Mutations in a minibinder against a Nocardioides Ig-like domain

The site on this target, an Ig-like domain-containing protein from Nocardioides, posed a problem of mixed chemistry. Its loops and strands offered exposed leucine, proline and tyrosine side chains among small polar residues and charges of both signs, so a binder had to cover nonpolar patches while accommodating their polar surroundings. No binding experiment was performed; all structures and effects on binding were predicted by a model.

Target sequence: MTSLRLAPLLASVVLLAPTSHVAAPAAAASPAGERAVAHAGPDSDGDGLPDDGDGCPTVASSNPTGCPSASRRVSLTWLKGERRLQARVTSPVKACSARAKITLWRERADRDEKVVASIASHDGRRRFAGRGGARYHVTVSLAYSSGVAECGAATSRTVRVPR

Starting binder sequence: QEELEAELRRRLGPEQLRELKRIIKQRAERNPDDDDDDDDNDKQWLRLVLKRIQHRSGSSLPPETVERIVRLAKELMKYYRREYRRRRRRRQ

Computed backbone of the complex, before any changes:
């Protein structure tokens, strides 16, 4: 009878008596029995990833890290009075804007030149020097914020520094 | 880069390598301008990706081997970024 239940298809969950091979020790069973236990470790958010392989154990996500995606935007403006370029990163997720790595690019006819990469402030801002007459933009690259999000990439519009 | 792939294949096998390549190529195309070799963020991301691939396949590799694979995968991802940038420049 229990063998007709295809014991190899034992589903989830059952505290197996230590010595019991009797009648369905793992009476719960997955399709292959072991499939019910495909999650060897705890899976706190139920997304099919064990917590030890899930960067965000309490939040379900299909991303490779197990963390949800968070978009970012980045802007670049010329601060006339200070004669500085100011970048600002924003995101619905604070961890994706605070202390974001911002790269400043100088545009050239054949290719853009990486000028510098700097860490934004806690409010996502960073200022840069700019050469008069030159054109710039900033980027933020895809970034994994541990335990919080996969932060999206973004590119600003081009800004020309006045001569 | 064929040597990078061959080395990865020896450690992962063909199906895991194919999945890893798909994932890192997709990320490289979404983040092609990140060329910073000192950026540990990519390696942290790769460790989680590799752990997931191994978990899905029921395999487990020693930590030393995992770290070697992460370094090789990072180099392959850098190669994909350079190739993407090269193709992008030709279209401009």
């Amino acid at each position: 009878m229990t063998s007709l239940r295809l014991a190899p298809l034992l589903a989830s969950v059952v505290l197996l008596a230590p010595t019991s091979h009797v009648a369905a020790p793992a009476a719960a069973a997955s399709p292959a029995g072991e499939r019910a236990v495909a999650h060897a470790g705890p899976d706190s958010d139920g997304d099919g990833l064990p917590d030890d392989g899930d960067g965000c154990p309490t939040v379900a996500s299909s991303n490779p890290t197990g963390c949800p995606s968070a978009s970012r935007r980045v802007s670049l403006t010329w601060l006339k009075g200070e004669r500085r370029l100011q970048a600002r990163v924003t995101s619905p997720v604070k961890a994706c804007s605070a202390r974001a790595k911002i790269t400043l690019w100088r545009e050239r006819a054949d290719r853009d030149e990486k000028v510098v990469a700097s860490i934004a402030s806690h409010d996502g801002r960073r200022r840069f020097a700019g050469r008069g007459g030159a054109r710039y933009h900033v980027t933020v690259s895809l970034a994994y914020s541990s335990g919080v999000a996969e932060c999206g990439a973004a590119t600003s519009r081009t800004v020309r520094v006045p001569r | 880069q064929e040597e990078l792939e061959a080395e990865l294949r020896r450690r992962l096998g063909p199906e895991q390598l194919r999945e890893l390549k798909r994932i890192i190529k997709q990320r490289a195309e979404r983040n092609p301008d990140d060329d910073d070799d000192d950026d540990d963020n990519d390696k942290q991301w790769l460790r989680l990706v590799l752990k997931r691939i191994q978990h899905r396949s029921g395999s487990s590799l020693p930590p030393e081997t995992v770290e070697r694979i992460v370094r090789l995968a990072k180099e392959l991802m850098k190669y994909y970024r350079r190739e993407y940038r090269r193709r992008r420049r030709r279209r401009q």

The 92-residue binder met the target mainly through helices 2 and 3 and the aspartate-rich loop between them. Each variant was made from, and compared with, the parent sequence, meaning the best design up to that point. All mutated positions belong to the binder.

Variant 1. With N to D at position 31 introduced, the predicted affinity for the target rose. In the connecting loop, N31 had packed against target S141 and L142 and hydrogen-bonded to S141 and the L142 backbone. D31 gave up the S141 hydrogen bond, kept the rest and reached target A153 as the binder shifted. The similarly sized carboxylate may have allowed a better seating on this target loop. The mutation was carried forward.

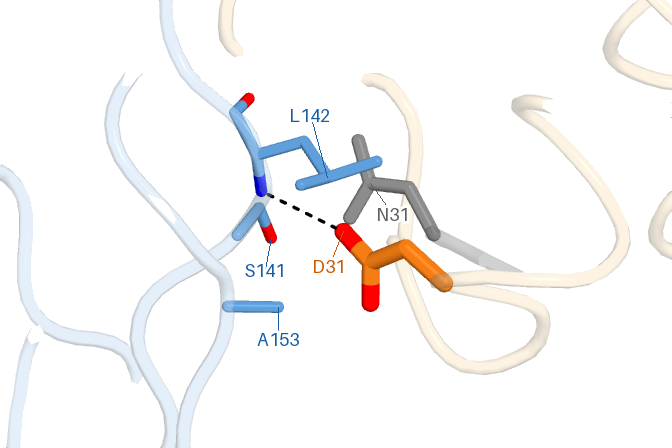
N to D at position 31, with the old side chain in gray, the new one in orange and target S141, L142 and A153 in blue. Dashes in these pictures mark polar contacts in a single prediction; the text goes by what most predictions agree on, which may be fewer bonds.

Variant 2. According to the model, K to Y at position 51 likely had no effect on binding. In helix 3, K51 had only grazed target D52 and G53, whereas tyrosine hydrogen-bonded to D52 and lay against G53. These contacts may merely have offset the loss of a positive charge near an aspartate. The parent sequence was kept.

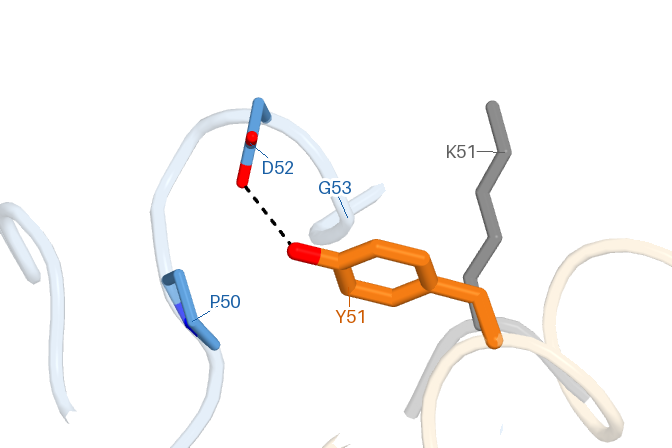
K to Y at position 51, beside target P50, D52 and G53.

Variant 3. The variant with Q to H at position 44 was predicted to be a worse binder than the parent sequence. Q44, in helix 3, had rested on target Y144 and hydrogen-bonded to target S146. The variant could not be placed reliably on the target, so its contacts were unknown. A rigid imidazole may have fitted less readily than a flexible chain. Glutamine stayed.

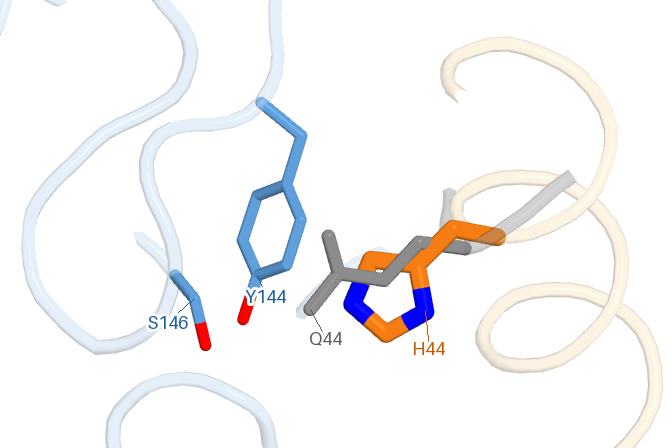
Q to H at position 44, beside target Y144 and S146.

Variant 4. After R to E at position 27 and D to L at position 33, the binder showed a large computed loss in affinity relative to the parent sequence. R27, in helix 2, had packed against target L142 and hydrogen-bonded to its backbone, while loop residue D33 had only brushed target W105. No dependable binding geometry emerged. Charge reversal at the closer contact was a plausible cause, but the mutations were not separated, and both were discarded.

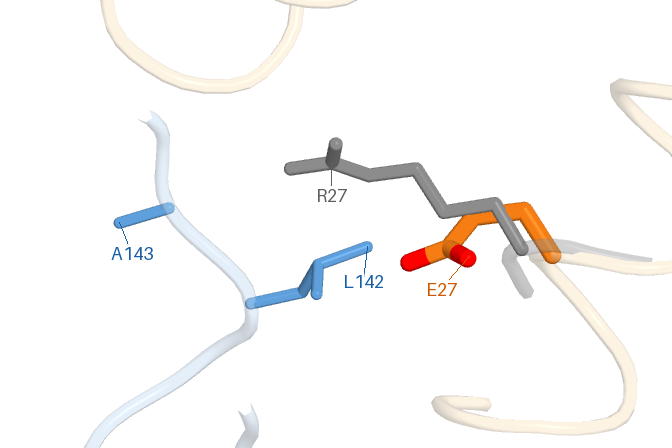
R to E at position 27, beside target L142 and A143.

Variant 5. The variant with I to S at position 23 and D to E at position 38 was expected to bind more weakly than the parent sequence. I23, in helix 2, had covered target P64, and loop residue D38 had lain at the fringe of target K101. The new complex was too uncertain to interpret. A small, polar serine would cover a proline ring poorly, although the loop mutation could also have contributed. Neither was retained.

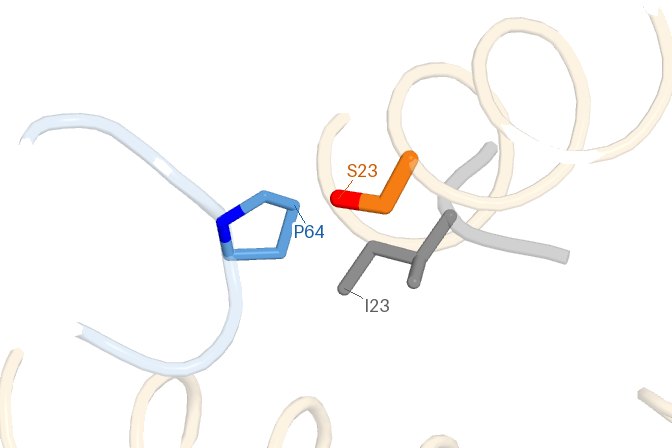
I to S at position 23, beside target P64.

Variant 6. With L to A at position 48 and H to V at position 55, the modelled affinity rose. Both lay in helix 3. A48 still contacted target T65 and Y144, as leucine had, while V55 made no lasting contact where histidine had met target L49 and P50. The binder shifted, bringing its R52 against target G66, while D31 left target A153 and Q44 lost its packing on target Y144 and hydrogen bond to target S146. Smaller side chains may have let the helix settle more favorably, though neither mutation could be credited alone. Both were carried forward.

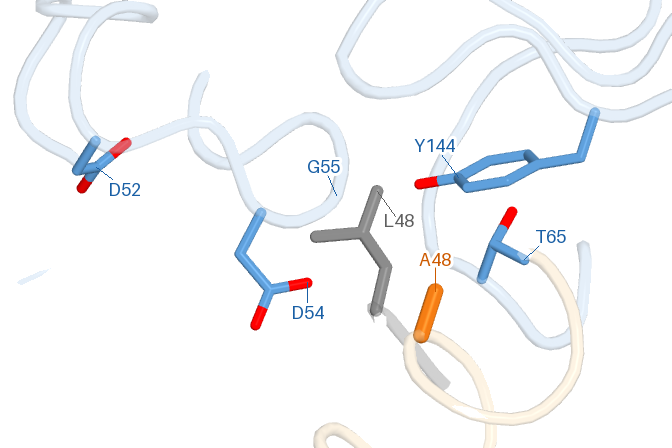
L to A at position 48, beside target D52, D54, G55, T65 and Y144.

Variant 7. By the model's account, S to M at position 59 likely left binding unchanged. Neither side chain at this loop position held a persistent contact with the target. Although the binder moved, the added nonpolar surface apparently found no partner, and serine was kept.

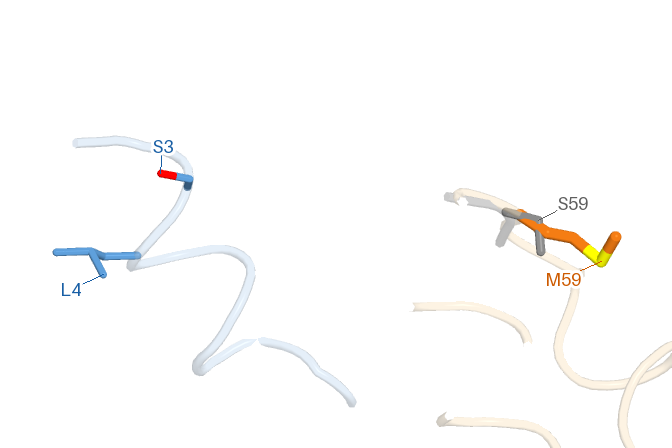
S to M at position 59, with target S3 and L4.

Variant 8. The variant with Q to S at position 1 and W to Y at position 45 was predicted to be a better binder than the parent sequence. Position 1 stayed clear of the target. In helix 3, W45 had touched target P64, T65 and Y144, and the smaller tyrosine kept the latter two. As the binder shifted, its K51 hydrogen-bonded to the backbone of target D52, its R52 reached target L49 and its V55 reached target P50, while R27 lost its hydrogen bond to the target L142 backbone. Location made the ring exchange the likelier cause, but it was not isolated. Both mutations were carried forward.

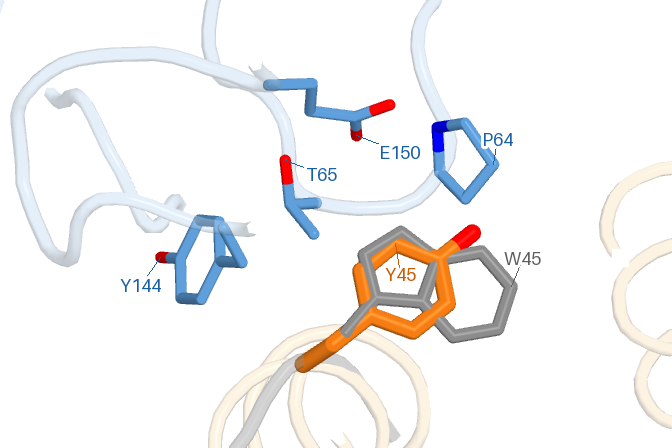
W to Y at position 45, beside target P64, T65, Y144 and E150.

Variant 9. After D to T at position 35, the binder showed predicted parity in affinity with the parent sequence. This loop aspartate had skimmed target K114, and threonine skimmed both K114 and target W105. Binder R56 also lost contact with target L49. Such marginal contacts seemed to place little demand on the side chain, and aspartate stayed.

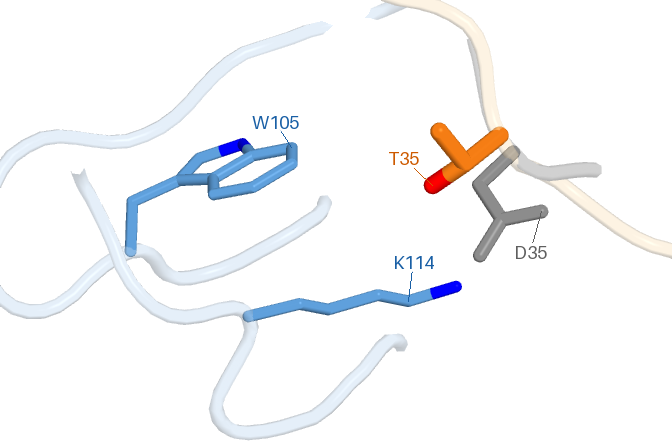
D to T at position 35, beside target W105 and K114.

Variant 10. The variant with Y to L at position 45 was expected to bind far more weakly than the parent sequence. Leucine touched the same target residues as tyrosine, T65 and Y144, so the contacts alone did not explain the drop. Since tryptophan had also served here, a flat aromatic face probably suited this surface better than a branched aliphatic chain. Tyrosine was retained.

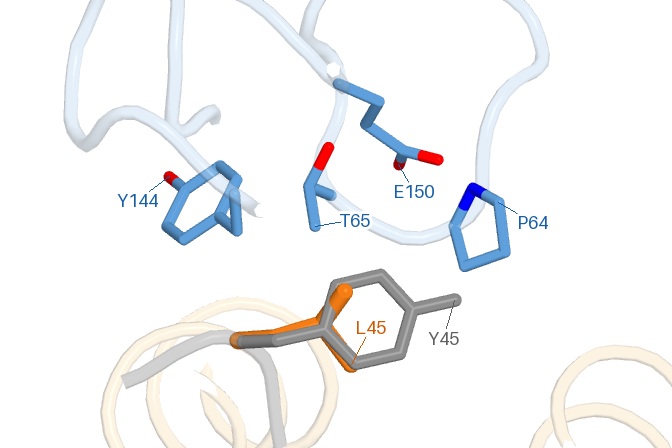
Y to L at position 45, beside target P64, T65, Y144 and E150.

Variant 11. With R to M at position 27, the computed affinity fell sharply. Arginine had packed against target L142, which methionine scarcely reached. The binder shifted, forming hydrogen bonds from its N41 to the target L142 backbone and from its Y45 to target E150, against which Y45 also packed. However, binder R52 left target L49, and binder V55 left target P50 and G53. Arginine's reach or charge may have helped hold the overall arrangement, and it was kept.

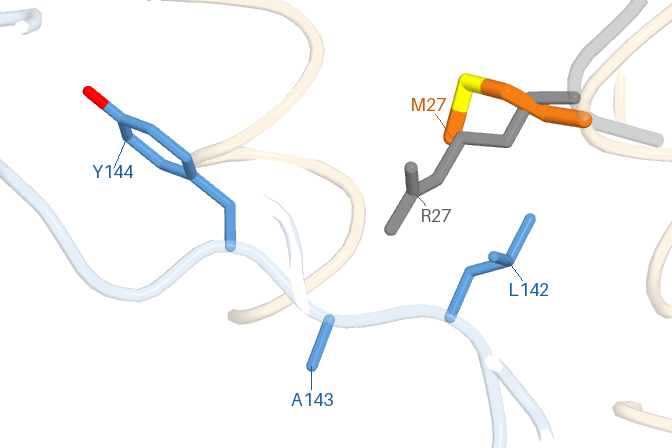
R to M at position 27, beside target L142, A143 and Y144.

Variant 12. The model indicated that R to M at position 89 likely made no difference to binding. R89, in helix 4, had sat near the like-charged target R111, which methionine touched only lightly. Any repulsion was probably weak at this peripheral site, and the parent sequence stood.

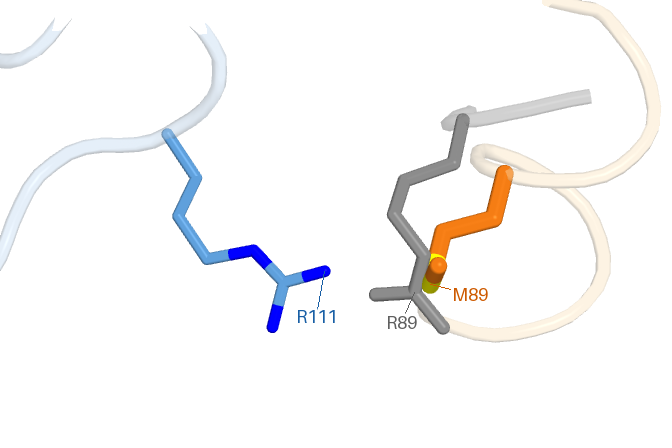
R to M at position 89, beside target R111.

Variant 13. The variant with N to M at position 41 was modelled as a worse binder than the parent sequence. N41, in helix 3, had contacted target A143 and hydrogen-bonded to the backbone of target Y144. Methionine preserved only the A143 contact. Lacking an amide, it presumably left that backbone group without its partner, and it was not adopted.

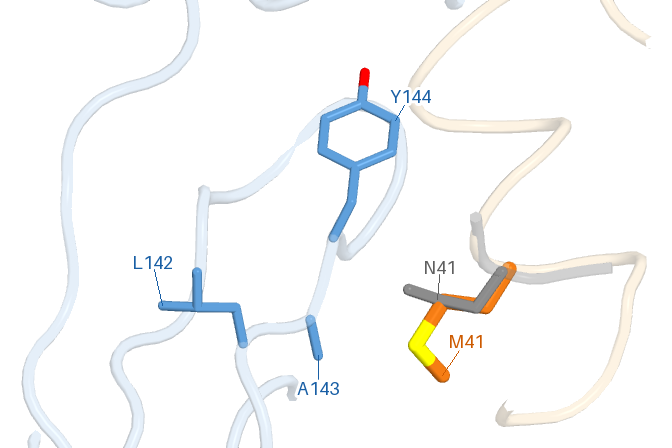
N to M at position 41, beside target L142, A143 and Y144.

Variant 14. After I to V at position 23 and Q to M at position 44, predicted affinity matched that of the parent sequence. Valine covered target P64 as isoleucine had. Methionine lay against target Y144, whereas glutamine by then only grazed Y144 and target S146. Either both mutations were tolerated or their effects cancelled, and neither was carried forward.

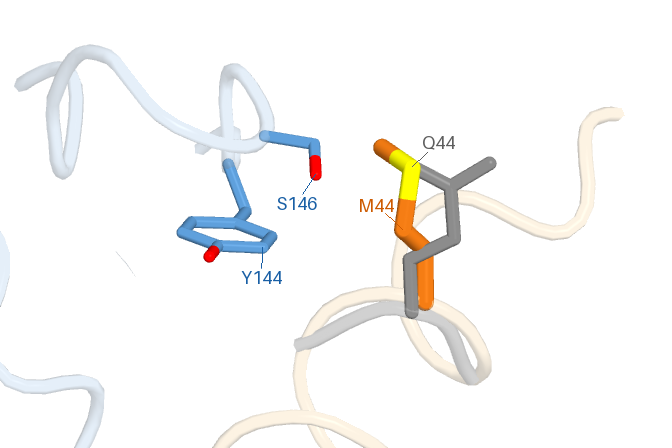
Q to M at position 44, beside target Y144 and S146.

Variant 15. The variant with I to M at position 23 and R to H at position 27 was expected to show much weaker binding than the parent sequence. The new side chains still met target P64 and L142, respectively. Binder N41 gained a hydrogen bond to the target L142 backbone and binder K51 met target G53, while binder R52 and R56 left target G66 and L49, respectively. The result echoed earlier replacements of R27, suggesting that touching L142 was not enough, although M23 might have shared responsibility. Both mutations were dropped.

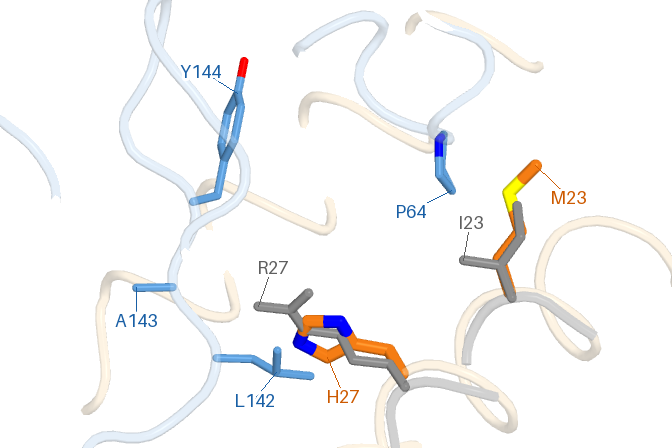
R to H at position 27 and I to M at position 23, beside target P64, L142, A143 and Y144.

Variant 16. With D to G at position 36, the predicted affinity rose. D36 had formed a salt bridge with target K101, and glycine made no stable contact. However, binder D37 now paired with target K114, and binder D31 regained target A153. Glycine may have let the acidic loop bend into a better arrangement, or eased repulsion among its crowded carboxylates. The mutation was carried forward.

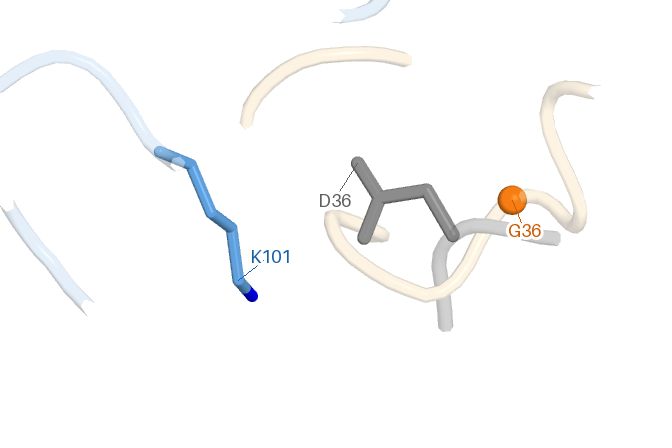
D to G at position 36, beside target K101.

Variant 17. In the model, R to T at position 27 with R to I at position 52 likely diminished binding greatly. Threonine hardly reached target L142, against which R27 had packed. In helix 3, R52 had spanned target L49, T65 and G66 and hydrogen-bonded to the backbone of target N63, whereas isoleucine kept only T65. Both short, branched side chains lacked arginine's reach and charge, but their contributions could not be separated. Neither was retained.

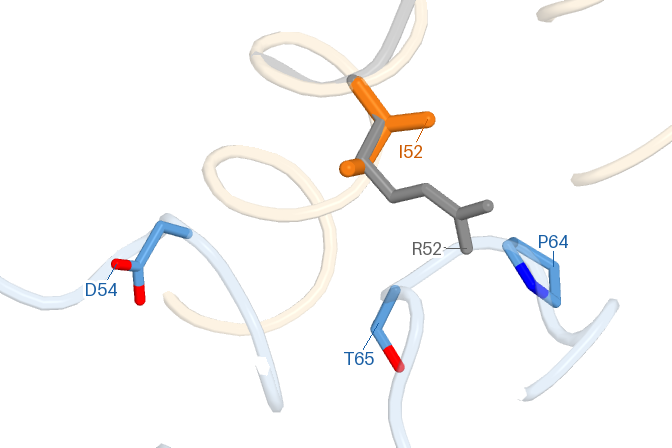
R to I at position 52, with the old binder superimposed on the new pose, beside target D54, P64 and T65.

The best design overall was variant 16, which carried Q to S at position 1, N to D at position 31, D to G at position 36, W to Y at position 45, L to A at position 48 and H to V at position 55. It was predicted to bind far better than the starting design, and its interface was modelled with confidence.

Final binder sequence: SEELEAELRRRLGPEQLRELKRIIKQRAERDPDDDGDDDDNDKQYLRAVLKRIQVRSGSSLPPETVERIVRLAKELMKYYRREYRRRRRRRQ

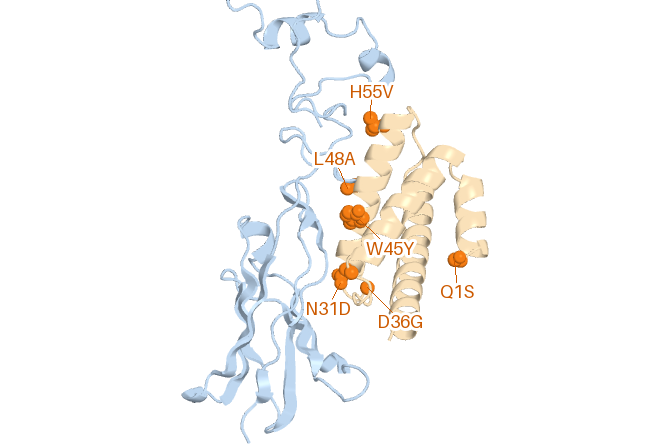
The final complex, with the target in pale blue, the binder in pale orange and side chains that differ from the start as orange spheres.

Taken together, the predictions favored a binder that engaged two regions of the target. Around target S141 to Y144, they favored arginine at binder position 27 against L142, aspartate at 31 and asparagine at 41 to hydrogen-bond with the backbone, and an aromatic ring at 45 against T65 and Y144. Around the target loops bearing L49 to G53 and N63 to G66, they favored a nonpolar residue at binder position 23 over P64, small residues at 48 and 55, and a long hydrogen-bond donor at 52, although these were changed only in paired mutations. The acidic loop fared best with glycine at 36 and neighboring aspartates facing target K114.

The mutations tried at binder positions 35, 51, 59 and 89 brought no predicted benefit. The predictions argued against replacing R27, leucine at 45, methionine at 41 and histidine at 44, and less directly against serine at 23 or isoleucine at 52.